Mutations in a minibinder against a thiol-disulfide isomerase

The target is a thiol-disulfide isomerase from Bacteroidota: MKKSLFLLLVLSHSVAFSQEWHTDFDAAKKQAAETGKKILLVFSGPEWCGNCTKLDTLVWDSPEFKAEAEKSWVLLRADFAQKKGMPEPVDVNETKMILTEKYNRDGFFPYIVLLDKTGKRLGRTGYENFATVAEYIKLFKTMPM

The starting design is a 77-residue minibinder: MTPAEALEKKKKEIEKRLEKIREKVSKLSDKEKRKAFEEFMNTVYLYMYDLQQAGVPLEEIREFFDKKIEEAKEVLQ

Co-folded model of the target and the binder:
Amino acid sequence: MKKSLFLLLVLSHSVAFSQEWHTDFDAAKKQAAETGKKILLVFSGPEWCGNCTKLDTLVWDSPEFKAEAEKSWVLLRADFAQKKGMPEPVDVNETKMILTEKYNRDGFFPYIVLLDKTGKRLGRTGYENFATVAEYIKLFKTMPM
Amino acid sequence: MTPAEALEKKKKEIEKRLEKIREKVSKLSDKEKRKAFEEFMNTVYLYMYDLQQAGVPLEEIREFFDKKIEEAKEVLQ
Repeated sequence: MKKSLFLLLVLSHSVAFSQEWHTDFDAAKKQAAETGKKILLVFSGPEWCGNCTKLDTLVWDSPEFKAEAEKSWVLLRADFAQKKGMPEPVDVNETKMILTEKYNRDGFFPYIVLLDKTGKRLGRTGYENFATVAEYIKLFKTMPM
Repeated sequence: MTPAEALEKKKKEIEKRLEKIREKVSKLSDKEKRKAFEEFMNTVYLYMYDLQQAGVPLEEIREFFDKKIEEAKEVLQ
């Protein structure tokens, strides 16, 4: 009985929390204001952007990035797919049009933008081919305006 | 295919898509107009990416697609 309760507490304590990506800009700004975190906005092209897919598997899905993001950022994502029957399951299409017009008018993919809680751009970067997640985390904290 | 040929092919395809939107827009609800605009913009950004990969200068891509985005807004918003 007590061993099972202790095990449940250890399991709940060791469960990695995964912040879900926002697709709603107003919700991301609200969470940023409530938490004091900046917003990490990612533009991606699933199914057609190879470097976007590399970031998905090497960075966004990594435990190291997820742990850092829980401390450092509100995550916001704008995904673009070309399919009959749009939209993407995780994407709010009106929001991605607004985000693209404000932050990615040249249509770069992947494109990563750091915003404050009001949506002011603090930094941005295109794709970088780093070997480690730690290098990406450093980039996202230091990328130029 | 040369960068110039790739650009002309995508211009033709985008203009055809916009023409089809104009032909049906009077029959679309507000929700259907928003969906049509979102589908058009998804295609625009995919084509802009493809043209960049094909070596088309960004200025030429933006010159054309900015105009088509504004035309789509006038029709669908």

Nothing here is measured: all structures and effects on binding are computed predictions.

Trial 1. Q: Would E38→A/D50→E be considered an affinity-maturing change to the starting design? A: Yes, predicted affinity improves. On binder helix 2, A38 touches target N93 as the glutamate did, while neither acid at position 50 holds a lasting contact. Elsewhere, binder R34, M48 and Q52 gain contacts with target V90, D106 and F108, respectively. Neither mutation can be credited alone, and both enter the working design.

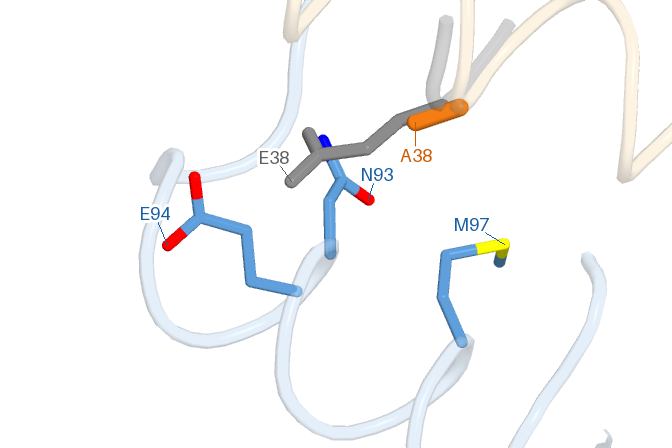
E38→A, with the old side chain in gray, the new one in orange, and target N93, E94 and M97 in blue. Each close-up shows one of several predicted models, with close polar atoms joined by dashes; a bond that most other predictions lack is treated as absent in the text.

Trial 2. Q: Would you expect M48→V to help this binder engage the target? A: No, it is predicted to hinder engagement severely. M48, on binder helix 2, rests against target D106; with valine, the binder cannot be placed reliably. A shorter, β-branched side chain may lack the reach and suit the helix less well. M48 stays.

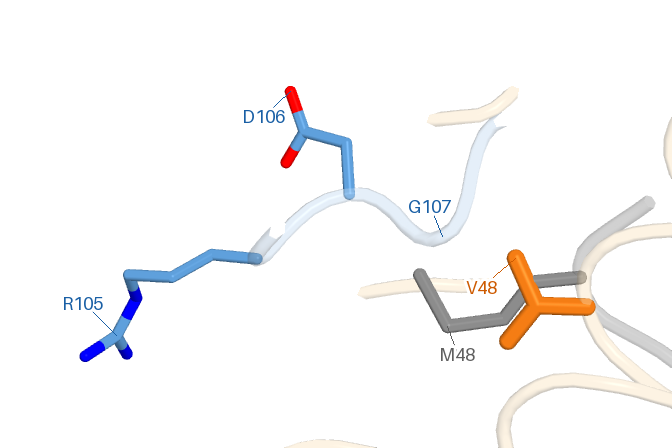
M48→V beside target R105, D106 and G107.

Trial 3. Q: How would you describe the impact of Y45→F on binding? A: Negative, according to the prediction. Either ring on binder helix 2 lies against target F80, T100, G107 and F109, so the contacts do not explain the cost of removing the hydroxyl. The working design keeps Y45.

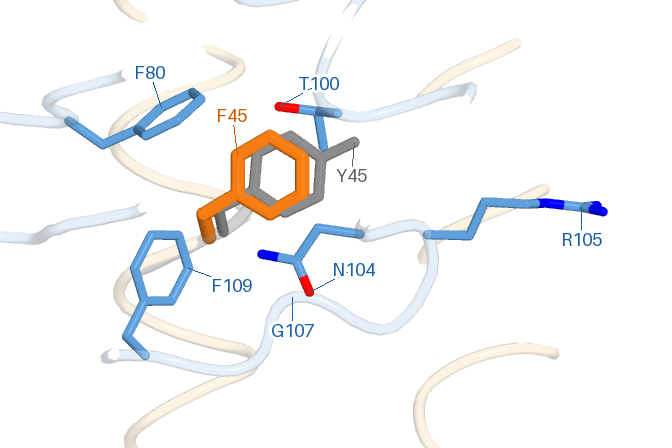
Y45→F among target F80, T100, G107 and F109.

Trial 4. Q: Does Q52→V make a worse binder than the working design? A: Yes, it is predicted to bind far worse. Q52, on binder helix 2, hydrogen-bonds to the backbone of target D106 and G107 and leans on F108. A valine side chain cannot form those bonds, which may be why no dependable bound arrangement emerges. Q52 stays.

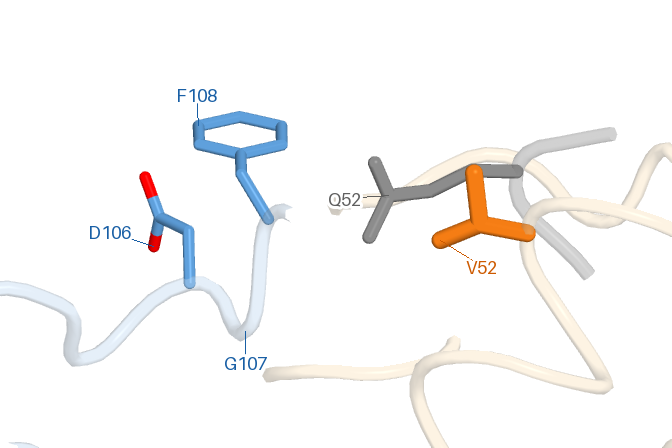
Q52→V next to target D106, G107 and F108.

Trial 5. Q: Would A38→F/N42→Y count as affinity maturation? A: No, predicted affinity stays about flat. On binder helix 2, F38 trades target N93 for E94 and M97. Position 42, whose backbone had bonded to target Q82, now bonds to the backbone of A81 and meets F80, P89, V92 and M97. Losses elsewhere, including binder M41 against target M97, may offset the added aromatic surface. Neither mutation is kept.

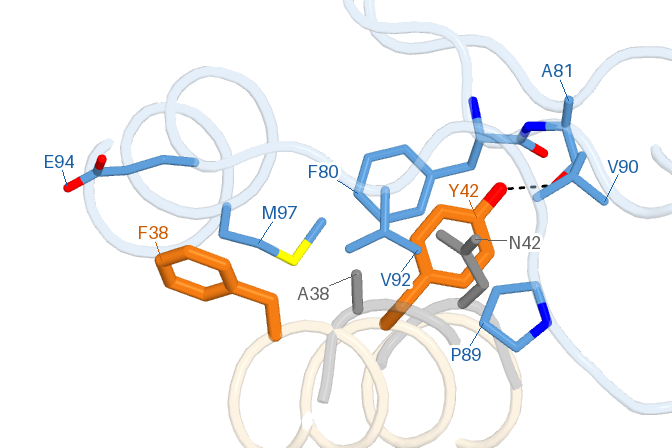
A38→F/N42→Y with target F80, A81, P89, V92, E94 and M97.

Trial 6. Q: Would you expect K35→R/F37→L to help engagement? A: Yes, it is predicted to help greatly. On binder helix 2, K35 touched target P87, whereas R35 hydrogen-bonds to the backbone of E88 and lies against V90. Binder L37 keeps the phenylalanine's contact with target M97, and binder A38 now also reaches target E94 and M97. Arginine's broad hydrogen-bonding group and leucine's smaller bulk may seat the helix better, though their shares are unknown. Both join the working design.

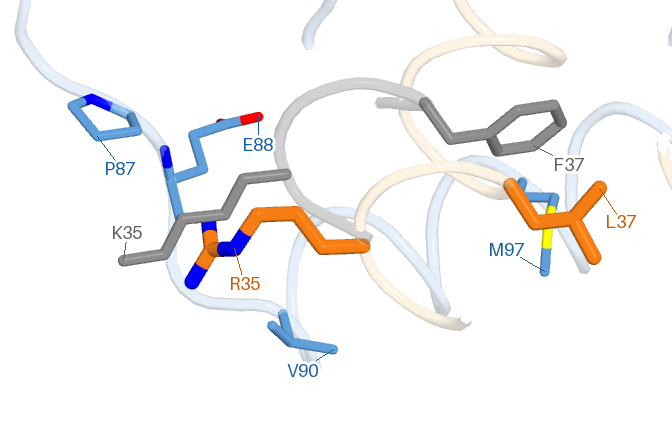
K35→R/F37→L near target P87, E88, V90 and M97.

Trial 7. Q: How would you describe the impact of Q52→L/L58→H? A: Strongly negative, as modelled. Binder L52 loses the glutamine's bond to the backbone of target D106 and only grazes F108. On binder helix 3, H58 keeps the leucine's contacts with both residues and adds a bond to the D106 backbone. That bond may be a poor replacement for the glutamine's, but either mutation could be responsible. Both are dropped.

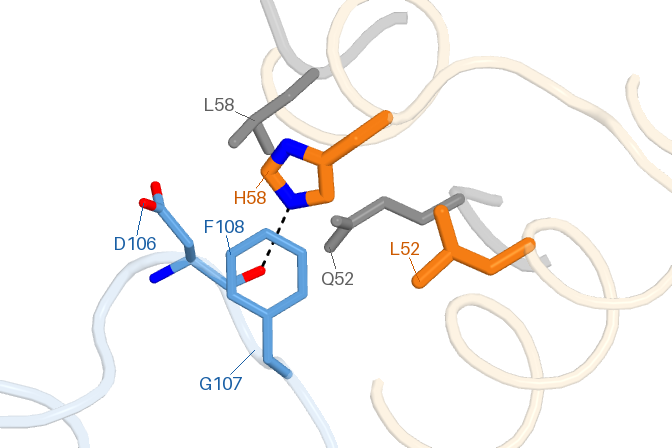
Q52→L/L58→H alongside target D106, G107 and F108.

Trial 8. Q: Is the binder worse after L46→T/K73→R than the working design? A: Yes, its predicted binding is worse. On binder helix 2, T46 retains target W48 and adds F80; on helix 3, R73 preserves the salt bridge to target E101. Leucine may suit that aromatic patch better than a small polar residue, although the contacts do not single out either mutation. Neither is kept.

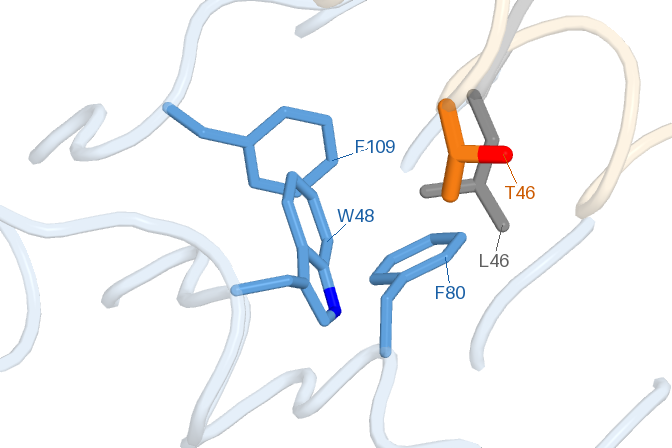
L46→T with target W48, F80 and F109.

Trial 9. Q: Would K31→W/R62→Y be considered affinity-maturing? A: No, it erodes predicted affinity. On binder helix 2, W31 loses the lysine's contact with target V90. On helix 3, Y62 gives up the salt bridge to target D106 and meets M86, with the binder docked differently. The lost charge pair may have helped set its orientation. The working design is unchanged.

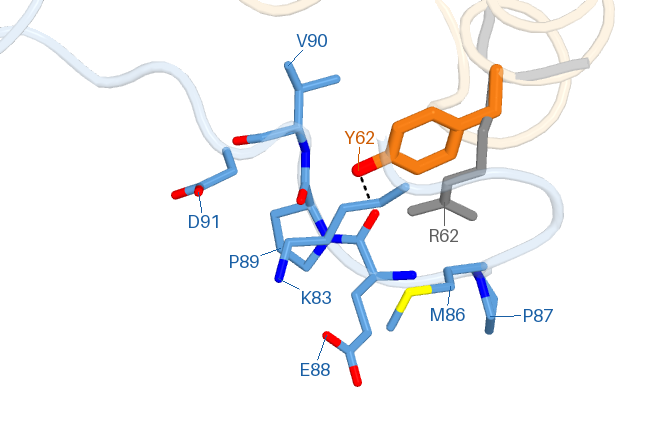
R62→Y, with the old binder overlaid on the new pose, near target K83, M86, P87 and E88.

Trial 10. Q: Would you expect R34→H/A38→W to help the binder engage? A: No, it is expected to hinder engagement. R34, on binder helix 2, forms salt bridges with target D91 and E94, while the shorter, mostly neutral histidine finds no consistent partner. Binder W38 keeps target E94 and M97 but loses N93. Lost charge, added bulk or both may loosen this end of the helix. The pair is set aside.

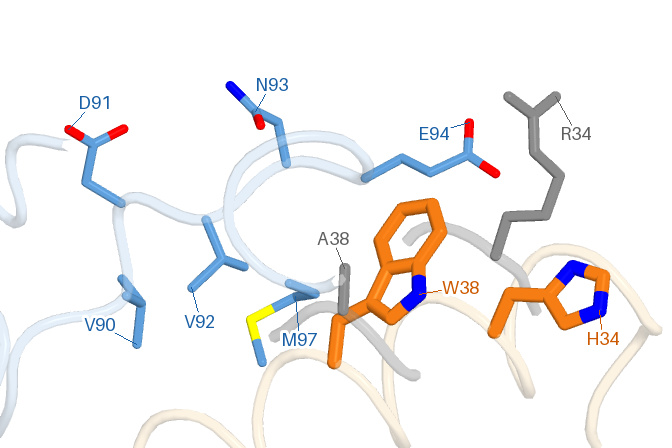
R34→H/A38→W facing target V90, D91, N93, E94 and M97.

Trial 11. Q: What is the impact of Y45→S on binding? A: Negligible, the prediction suggests. In the working design, binder Y45 now lies against target T100, E101 and R105; serine only skims F80, T100, G107 and F109. Binder N42 gains a hydrogen bond to target N93, which might compensate, but the contacts leave it unclear why serine is tolerated when phenylalanine, in an earlier design, is not. Y45 stays.

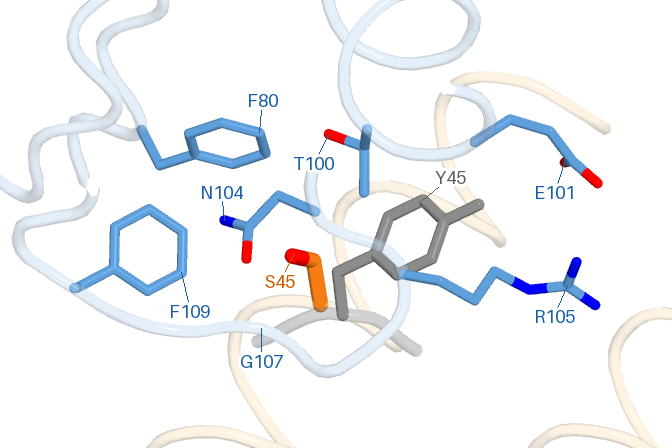
Y45→S among target F80, T100, E101, R105, G107 and F109.

Trial 12. Q: Does Q52→M/L58→Q leave a worse binder than the working design? A: Yes, predicted binding is far worse. Binder Q52 and L58 both engage target D106 and F108, and without them no trustworthy complex is modelled. Methionine, like valine and leucine, lacks the amide that bonds to the target backbone. That is a plausible cause, though a polar residue at 58 may contribute. Neither mutation is kept.

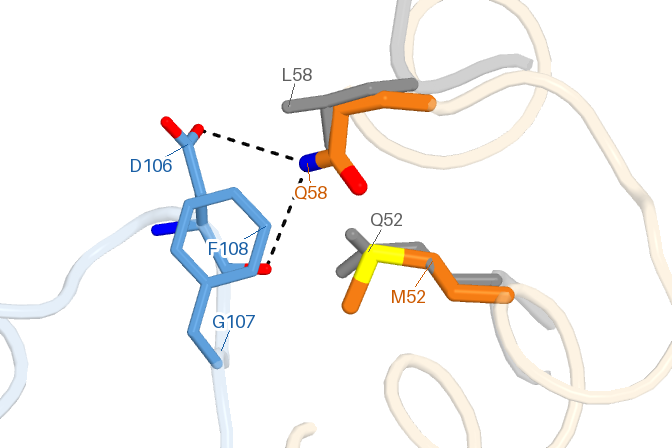
Q52→M/L58→Q beside target D106, G107 and F108.

Trial 13. Q: Would L58→K/D66→Y mature affinity? A: No, computed affinity falls sharply. On binder helix 3, K58 still touches target F108 but no longer D106. Binder Y66 replaces a salt bridge to target R105 with packing against it and hydrogen bonds to its backbone and to D106. These apparently cannot make up for losing the charge pair, the leucine or both. The pair is discarded.

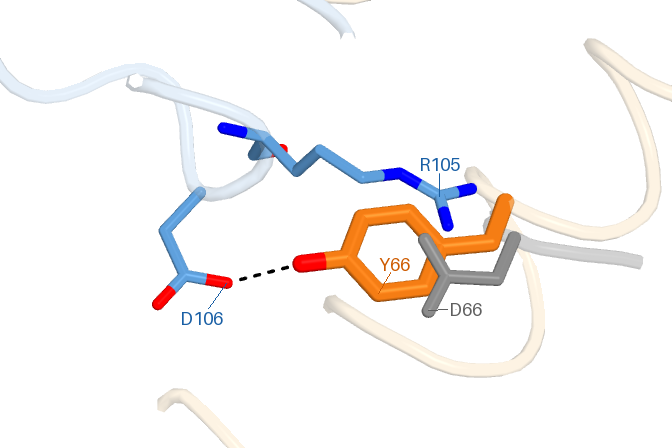
D66→Y next to target R105 and D106.

Trial 14. Q: Would you expect R34→Y/K73→R to aid engagement? A: No, it is predicted to hinder it greatly. Binder Y34 touches target V92 and E94 and bonds to the E94 backbone, but the salt bridges to D91 and E94 vanish and the binder shifts. Binder R73 still pairs with target E101. Lost charge at 34 is a reasonable suspect, yet K73→R also appears in trial 8 and cannot be cleared. Both are dropped.

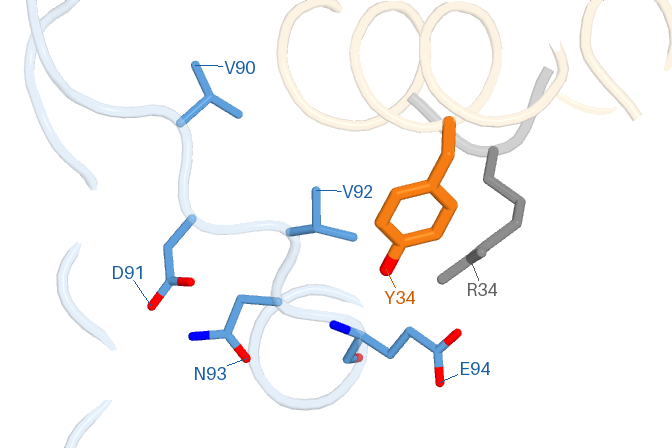
R34→Y near target V90, D91, V92 and E94.

Trial 15. Q: How would you describe the impact of R34→M/N42→D? A: Very negative, as computed. Binder M34 meets target E94 and M97 but forms no salt bridges. Binder D42 loses the asparagine's bonds to the backbone of target N93 and M97, pairing with K96 while sitting near the similarly charged E88. Aspartate's side chain cannot donate those bonds, which may compound the loss of arginine. The working design stands.

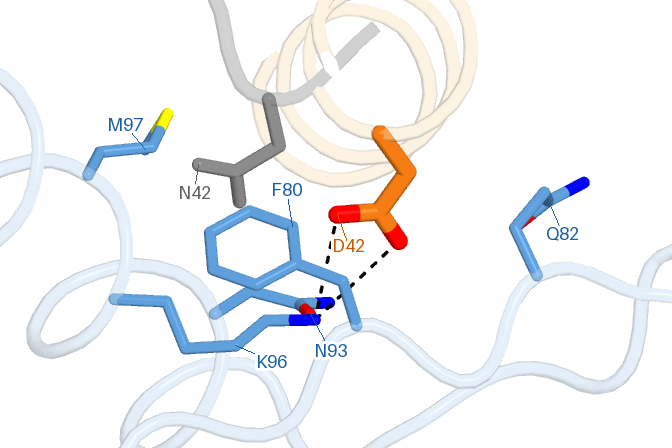
N42→D among target F80, Q82, N93, K96 and M97.

Trial 16. Q: Is the binder worse after Y49→G than the working design? A: No, it is predicted to bind far better. Y49, on binder helix 2, rests against target W48 and F109, whereas glycine hardly reaches them or G107. Binder N42 gains a hydrogen bond to target N93 and contact with K96, and binder Y45 regains target F80, although binder K31, R34 and R35 lose contacts. Glycine usually destabilizes a helix, but removing the ring may let this one settle more favorably. The mutation is kept.

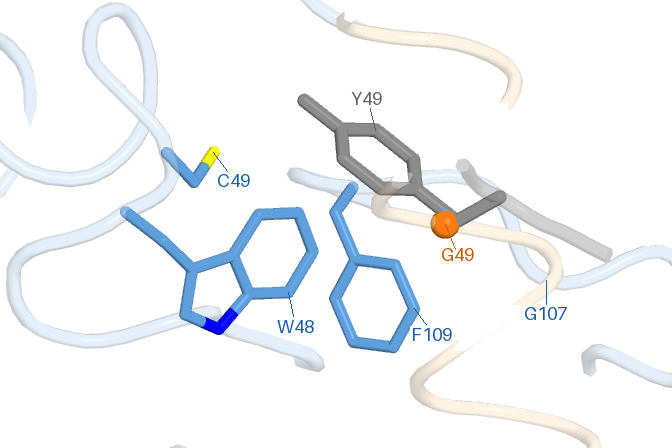
Y49→G beside target W48, C49, G107 and F109.

The best design overall carries K35→R/F37→L/E38→A/Y49→G/D50→E and is predicted to bind far better than the start: MTPAEALEKKKKEIEKRLEKIREKVSKLSDKEKRRALAEFMNTVYLYMGELQQAGVPLEEIREFFDKKIEEAKEVLQ

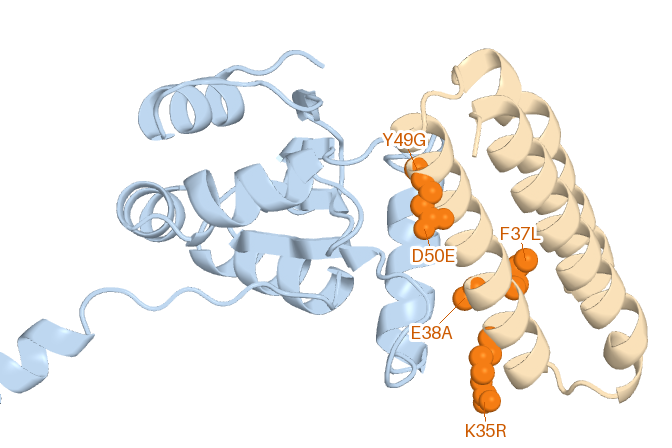
The whole final complex, with the target in pale blue, the binder in pale orange and side chains that differ from the start as orange spheres.

What does this target want from a binder? The predictions favor a close fit to its loop from R105 to F109. Binder Q52 supplies an amide for the backbone of target D106 and G107, supported by the long, nonpolar M48 and by L58. Valine alone at either 48 or 52 is very costly. On binder helix 3, the favored design matches charges: R62 with target D106, D66 and E70 with target R105, and K73 with target E101.

Along binder helix 2, the predictions favor glycine over tyrosine at 49, with L46, E50 and Q53 meeting target W48. Nonpolar A38 and M41 on the binder cover target M97, and binder N42 donates hydrogen bonds nearby. Arginine at 35 and leucine at 37 are favored as a pair, while position 45 accepts tyrosine or serine.

The predictions disfavor nonpolar replacements for binder Q52 and phenylalanine at 45. On the evidence of paired mutations only, they also discourage polar residues at 46 or 58, aspartate at 42, arginine at 73, and removing the charge at 34, 62 or 66.